# Shaping a nanobody against a PD(D/E)XK endonuclease domain

A histidine sat on a helix at one side of the site, with a ring able to lie against other side chains and to make hydrogen bonds. Beside it lay a largely nonpolar stretch of helix and strand, and beyond that, loops carrying an aspartate and arginines. This surface belonged to our target, a PD(D/E)XK endonuclease domain-containing protein from Pseudomonadota.

Target sequence: MTSQPLLSGLRLPPVDLPAPAAHDLRHWPNLTSAAVCHHAKQLGAAGEALFDAQTLCFGELSLAVGEFFPFDRLILRAPRPLRVQVKTVTLPSPRGYSVEPRKGYRGSPQGMRRYEDDDFDLLAIVILRESVIAYTADMAPRHHVPLSAITHLRRDPRASFDAALAAIEEAALGSTLPAAPSISAEA

Starting nanobody (VHH): QVQLQESGGGLVQAGGSLRLSCAASEHTSSLDGYGWFRQAPGKEREFVAAILSSFGFTYYADSVKGRFTISRDNAKRTQYLQMSSLKPEDTAVYYCAAQDAGRFSLDPSDWDYWGQGTQVTVSS

Computed backbone of the complex, before any changes:
Amino acid sequence: MTSQPLLSGLRLPPVDLPAPAAHDLRHWPNLTSAAVCHHAKQLGAAGEALFDAQTLCFGELSLAVGEFFPFDRLILRAPRPLRVQVKTVTLPSPRGYSVEPRKGYRGSPQGMRRYEDDDFDLLAIVILRESVIAYTADMAPRHHVPLSAITHLRRDPRASFDAALAAIEEAALGSTLPAAPSISAEA
Amino acid sequence: QVQLQESGGGLVQAGGSLRLSCAASEHTSSLDGYGWFRQAPGKEREFVAAILSSFGFTYYADSVKGRFTISRDNAKRTQYLQMSSLKPEDTAVYYCAAQDAGRFSLDPSDWDYWGQGTQVTVSS
Repeated sequence: MTSQPLLSGLRLPPVDLPAPAAHDLRHWPNLTSAAVCHHAKQLGAAGEALFDAQTLCFGELSLAVGEFFPFDRLILRAPRPLRVQVKTVTLPSPRGYSVEPRKGYRGSPQGMRRYEDDDFDLLAIVILRESVIAYTADMAPRHHVPLSAITHLRRDPRASFDAALAAIEEAALGSTLPAAPSISAEA
Repeated sequence: QVQLQESGGGLVQAGGSLRLSCAASEHTSSLDGYGWFRQAPGKEREFVAAILSSFGFTYYADSVKGRFTISRDNAKRTQYLQMSSLKPEDTAVYYCAAQDAGRFSLDPSDWDYWGQGTQVTVSS
């Protein structure tokens, strides 16, 4: 068990942290684009933590998955788990927030690559500085959350989540209805 | 090329209801904003309602809030405008429109595709 509390009187003094990364984030939420870019992994982790907290409040349980998967979370639901990609955006443009969920990460041996349409079921766009999340089942190559949507996301945080679930259920019903056998061959 | 076609316009008495439909010839993955605008004779085209369909966000002009409802059926590539409690002031040509998600706004100049328009006339 790694959760054993520290003994009284063993509280550690503050660690003398290196000046760079953590200090750049002290101006949260008023970060420069350089700071956001430099700390993308840490801010991404913060976005995933916000996702976990919000979906717990929705009554959903999820599992974090390893870096080898094309998604970040599994929401545990009947009839089958939902594969969720969590994308964090921090800095607005004048029109809002944009995300490209199909981009790979820089530094892979093959370079950046796109996710396939069937790599995940649900996209959670975490707008970290506003502490809101927009959910969609739409697998478009790019999404844009306008600034005007922030009010919607605050007023009804689960509306887009419920809409996305409904879209997923509708697509599943369409795929399970009786139909002529598929003749299409896969390449 | 996306082509939009409206239907459901017509003559209706004040207080009545009408449902407009707008079907798209094909879907493109960049379109996410779908909306309705209207233009009365001698006036500029004005925003009526919009939906950002990937998230389900809806927007309404103040003059139609509570009376009009926009919706979208992505499988049918069709958006709808349910109009209730119609007033003579709602008389106009109604245009459906679609726009790229990255350009979403309520300004008509930011919309990429437009229908031909359908007349709605509300009699006293």

The structures and the shifts in binding were all computed, and none was checked by experiment. Numbering runs sequentially along each chain, without an antibody scheme. The histidine was the target's His152, and the nanobody approached it through CDR2. Every swap was made in the nanobody, on the best design so far.

## 1. F57W

We began in CDR2, where Phe57 rested against the target's Ala149, His152 and Leu153. With tryptophan there, the variant was a poorer predicted binder, and we kept the starting design. No reliable placement emerged, so we could only infer that the larger ring was too bulky.

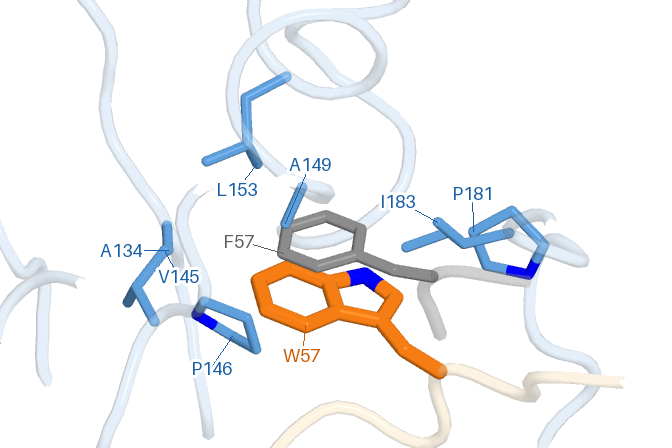
F57W near target Ala149 and Leu153, with the old side chain gray, the new one orange and target residues blue. These views use one predicted model apiece and draw its polar contacts as dashes; the discussion ignores those that don't recur across predictions.

## 2. S53W/Y59W

Two CDR2 residues became tryptophan. Ser53 had no steady contact, while Tyr59 lay against the target's Ser148 and His152 and hydrogen-bonded to Ser148. Predicted binding improved, and both swaps were carried forward.

Trp53 reached the target's Asp138. Trp59 retained the tyrosine's contacts and spread onto Pro146 and Ala149. Extra buried surface may have helped, but the pair did not reveal which swap mattered.

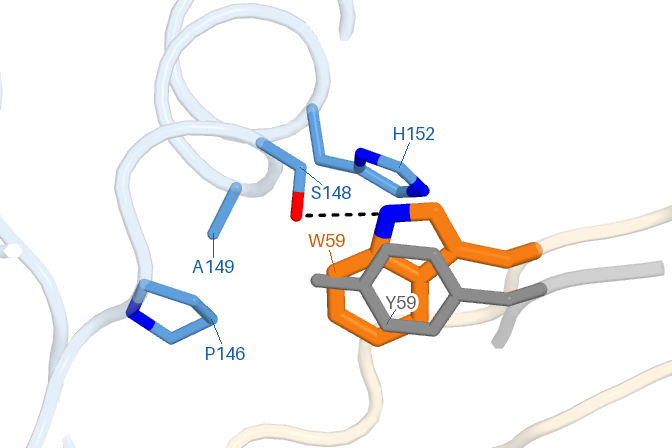
Y59W with target Pro146, Ser148, Ala149 and His152.

## 3. F57E

Phe57, now touching the target's Ser160 as well as Ala149, His152 and Leu153, became glutamate. This variant ranked far lower, with no trustworthy model of the complex. Burying a carboxylate on a mostly nonpolar patch would cost it its water, a likely explanation.

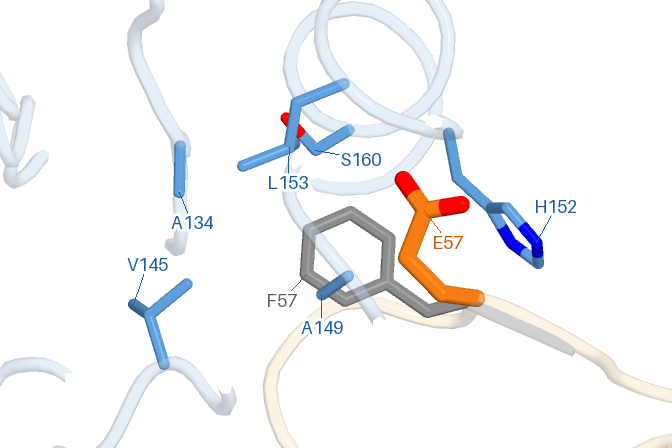
F57E among target Ala149, His152, Leu153 and Ser160.

## 4. F57L

Leucine then replaced the same phenylalanine on that helical patch. It gave a better predicted binder and became part of the best design so far.

Leu57 retained only the contact with the target's Leu153. Meanwhile, Trp53 left the target's Asp138, and Trp59 left Pro146. So a design could rise while touching less. Taken together, the swaps at 57 suggested a preference for a modest, nonpolar side chain.

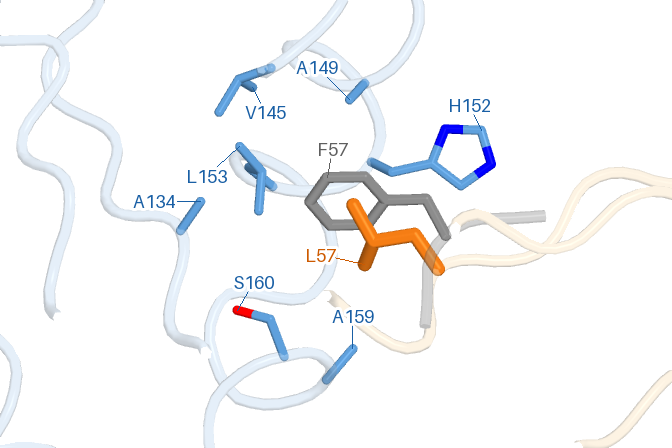
F57L near target Ala149, His152 and Leu153.

## 5. F55N

Phe55, also in CDR2, nestled among the target's strand residues Ile125, Ala134, Tyr135, Thr136 and Val145. Swapping it for asparagine sharply reduced predicted binding, and the binder's position became uncertain. A small polar amide probably could not replace the ring in this hydrophobic hollow.

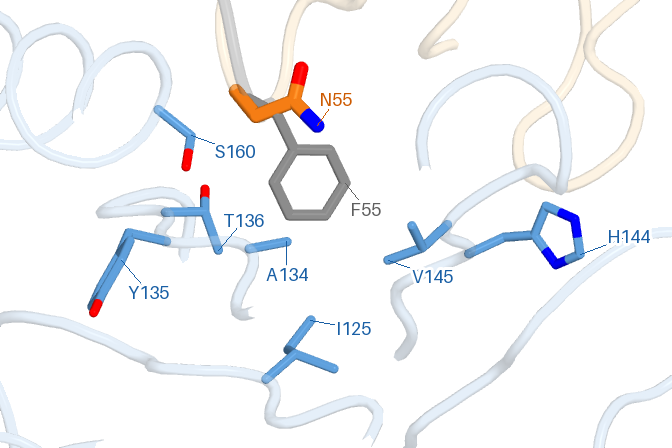
F55N, laid onto the earlier design's pose, with target Ile125, Ala134, Tyr135 and Val145.

## 6. S54I

Next door, Ser54 made a backbone hydrogen bond to the target's Thr136 and another hydrogen bond to Asp138. The isoleucine variant ranked lower and was dropped.

Ile54 kept the backbone bond and leaned on the target's Asp138 and His143, but lost the bond to Asp138. Elsewhere, the binder's Leu57 reached His152, its Phe104 gained a backbone bond to Ser148, and its Asp32 moved clear of the like-charged Asp138. Those apparent gains seemingly did not repay losing a hydroxyl beside a carboxylate.

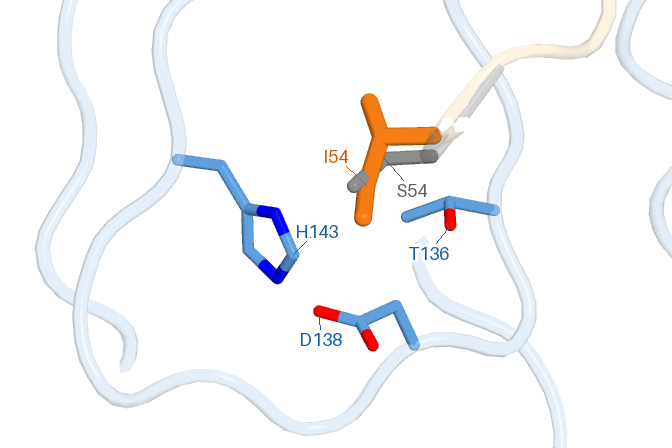
S54I with target Thr136, Asp138 and His143.

## 7. G102R/R103G

In CDR3, Gly102 grazed the target's Arg95 and His144, and Arg103 only brushed Arg95. Exchanging the two left predicted binding essentially unchanged, so we retained neither swap.

Arg102 settled against the target's His144 but approached the positive Arg142, while Gly103 stayed marginal. The binder's Ala101 also met His144, and its Leu57 met His152. Added contact and repulsion may have cancelled.

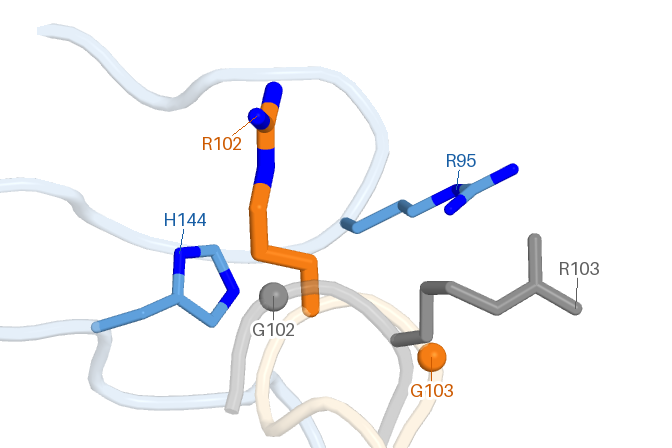
G102R/R103G near target Arg95 and His144.

## 8. T28Y/S29T

Thr28 and Ser29 in CDR1, neither in steady contact with the target, became tyrosine and threonine. The variant ranked about level and was set aside. The new residues found no lasting partner either, presumably leaving the interface little to respond to.

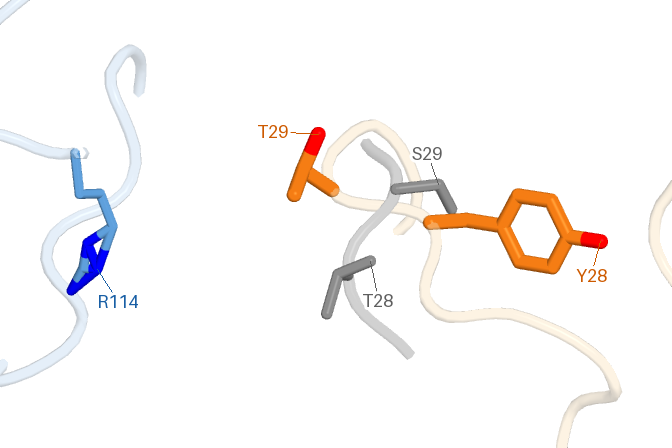
T28Y/S29T shown with target Arg114.

## 9. T28D/G102E

Here acids replaced Thr28, away from the interface, and Gly102, which skimmed the target's Arg95 and His144. The result was a better predicted binder, and both swaps stayed.

Asp28 made no steady contact, whereas Glu102 lay against the target's His144. Negative charge might suit a region flanked by Arg95 and Arg142, but no salt bridge appeared, and neither swap was tested alone.

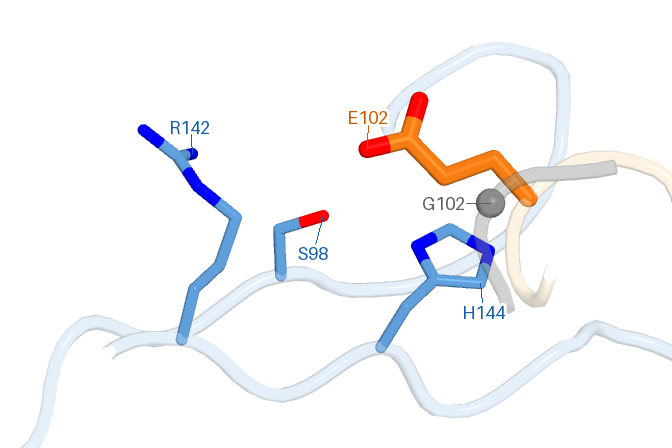
G102E with target Ser98, Arg142 and His144.

## 10. W59Y/S109E

By now Trp59 touched the target's Ala149 and His152 and hydrogen-bonded to His152. It reverted to tyrosine, while Ser109, a CDR3 residue without steady contact, became glutamate. Predicted binding was about the same, and the best design so far stood.

Tyr59 only skimmed the target's Ser148, Ala149 and His152, and Glu109 found no partner. The binder's Leu57 picked up Ala149, perhaps compensating.

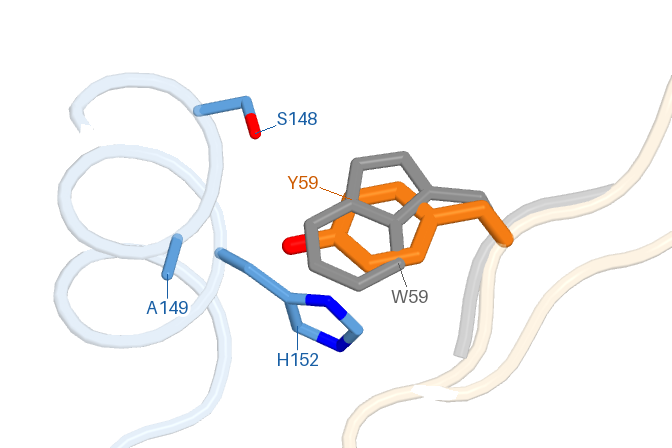
W59Y beside target Ser148, Ala149 and His152.

## 11. W59Y/E102D

Tyrosine again displaced Trp59 from the target's Ala149 and His152, this time as Glu102, resting on His144, was shortened to aspartate. The ranking hardly moved, and neither swap was adopted.

Tyr59 touched the target's Ser148 and hydrogen-bonded to the backbone of Ser148 and Ala149. Asp102 formed a salt bridge with Arg142, and Leu57 again reached Ala149. These looked like trades of similar value, since an exposed salt bridge often gains little over contact with water.

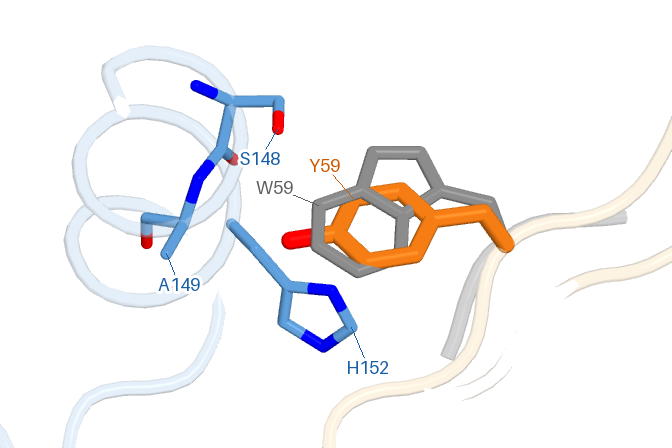
W59Y, from the pair with E102D, near target Ser148, Ala149 and His152.

## 12. L52A/S54D

Back in CDR2, Leu52 covered the target's Pro146, and Ser54 bonded to Thr136 and Asp138. With alanine and aspartate in their places, the variant was a much poorer predicted binder and could not be placed with confidence. Lost nonpolar contact, repulsion between the new acid and the target's Asp138, or both could have been responsible.

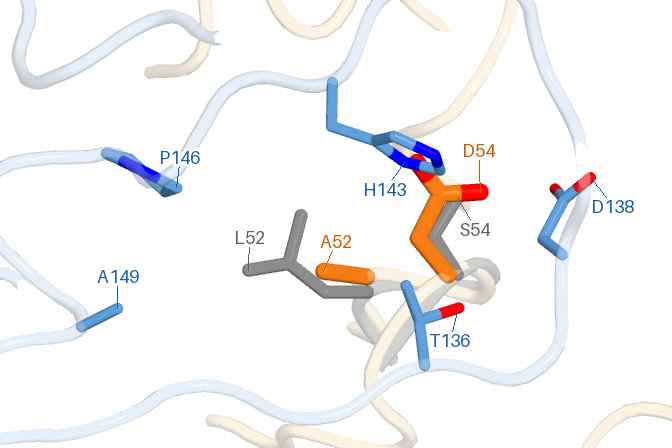
L52A/S54D with target Thr136, Asp138 and Pro146.

## 13. L52Y/G56H

Leu52, on the target's Pro146, became tyrosine, and Gly56, just within reach of Ala163, became histidine. Predicted binding fell steeply.

Yet Tyr52 touched the target's Pro146 and His144 and bonded to the His144 backbone, while His56 met Ala163. The binder's Leu57 traded Ser160 for Ala149, its Asp32 moved away from Asp138, and its framework Arg72 lost a hydrogen bond to the Ala163 backbone. Added bulk may have displaced the loop, or the turn may have needed glycine's flexibility.

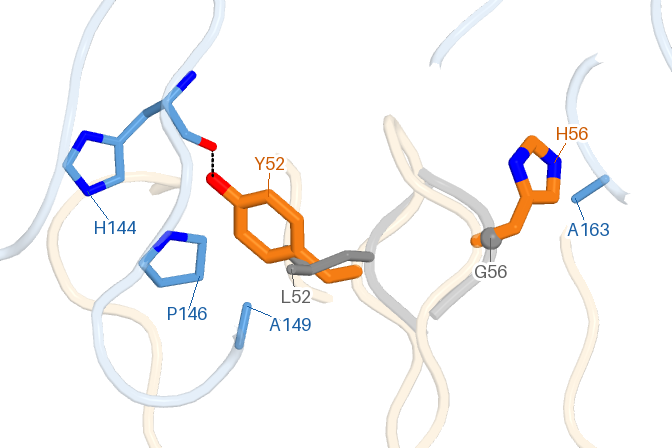
L52Y/G56H with target His144, Pro146 and Ala163.

## 14. W59Y

This variant isolated the return to tyrosine, removing the tryptophan that touched the target's Ala149 and bonded to His152. Predicted binding was effectively unchanged, and Trp59 remained.

Tyr59 lay against His152 and bonded to the Ala149 backbone. Either ring apparently served, which cautioned against crediting the earlier S53W/Y59W gain to Trp59 alone.

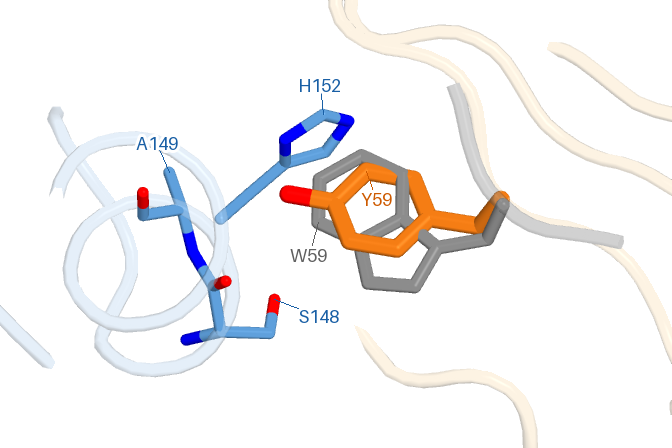
W59Y as a single swap, with target Ser148, Ala149 and His152.

## 15. T58E

Thr58 in CDR2 held the target's His152 through a backbone hydrogen bond. Glutamate ranked about equally and was not carried forward. The bond survived, probably because it depended little on the side chain.

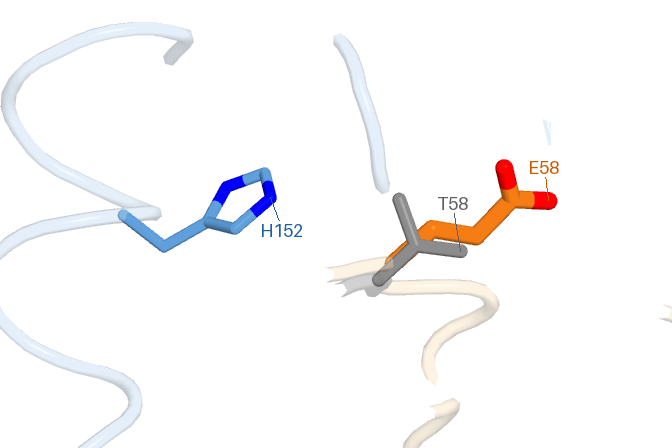
T58E beside target His152.

## 16. L52M/R103K

Methionine replaced Leu52 on the target's Pro146, and lysine replaced Arg103 at the fringe of Arg95. Predicted binding was reduced.

Met52 kept Pro146 and added the target's Ala149, while Lys103 remained peripheral. The contacts did not explain the decline. Leucine's branched shape may have fitted better, but position 52 was never changed alone.

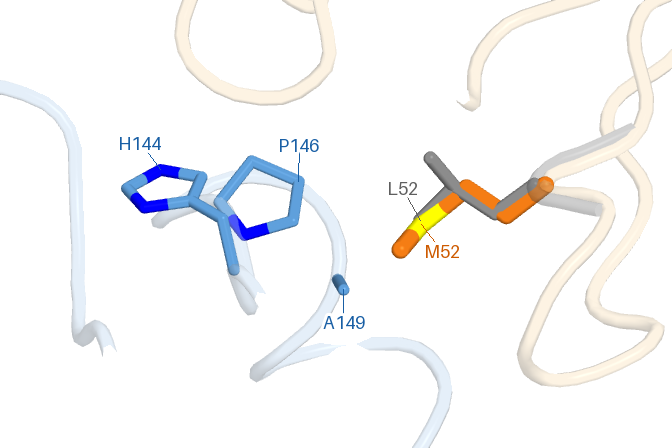
L52M with target His144, Pro146 and Ala149.

## 17. F55H/R103W

Phe55, in the hollow of the target's strands, became histidine, and Arg103, hardly touching Arg95, became tryptophan. The variant ranked far lower.

His55 kept the target's Ala134 and Thr136 and bonded to the Tyr135 backbone, but lost Ile125 and Val145. The binder's Trp103 and Glu102 both contacted Arg95. The loss of hydrophobic filling echoed F55N and was the likelier cause, although R103W could not be excluded.

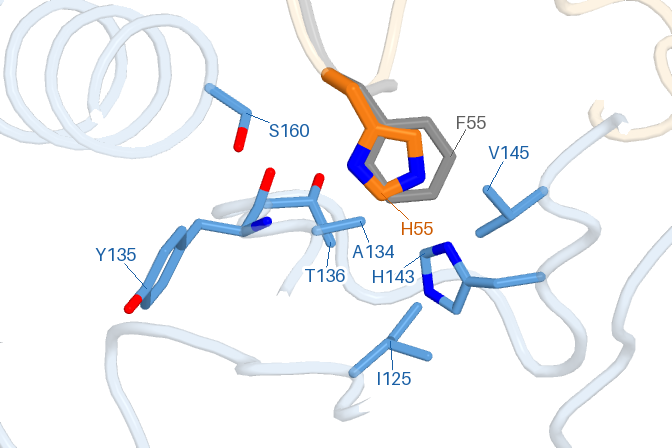
F55H among target Ile125, Ala134, Tyr135, Thr136 and Val145.

## What this target wanted

The best design overall came from variant 9 and carried T28D/S53W/F57L/Y59W/G102E. It was a far better predicted binder than the start, with a confidently modelled interface.

Final sequence: QVQLQESGGGLVQAGGSLRLSCAASEHDSSLDGYGWFRQAPGKEREFVAAILWSFGLTWYADSVKGRFTISRDNAKRTQYLQMSSLKPEDTAVYYCAAQDAERFSLDPSDWDYWGQGTQVTVSS

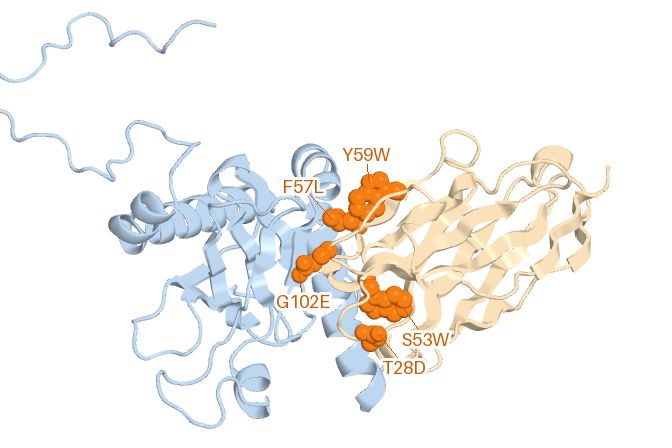
The whole final complex, with the target pale blue, the binder pale orange and side chains differing from the start as orange spheres.

The predictions favored an interface carried by CDR2. They favored a hydrophobic ring at binder position 55, against the target's Ile125, Ala134 and Val145, and leucine at 57, against Leu153 and Ser160. Serine suited 54, bonding to Thr136 and Asp138. Around His152, position 58 supplied a backbone bond, and either tryptophan or tyrosine served at 59.

The binder's Leu52 and Phe104 covered the target's Pro146, and its Arg72 bonded to the Ala163 backbone. Keeping Leu52 and Gly56 looked prudent, and an acid at 102 near the target's His144 and Arg142 looked suitable, though that evidence came from paired swaps. Asp28 and Trp53 were retained without steady contacts in the final model.

The predictions disfavored polar residues at 55, extra bulk or negative charge at 57, and giving up the hydroxyl at 54. Above all, they favored side chains that matched the local shape and polarity over those that merely touched more of the target.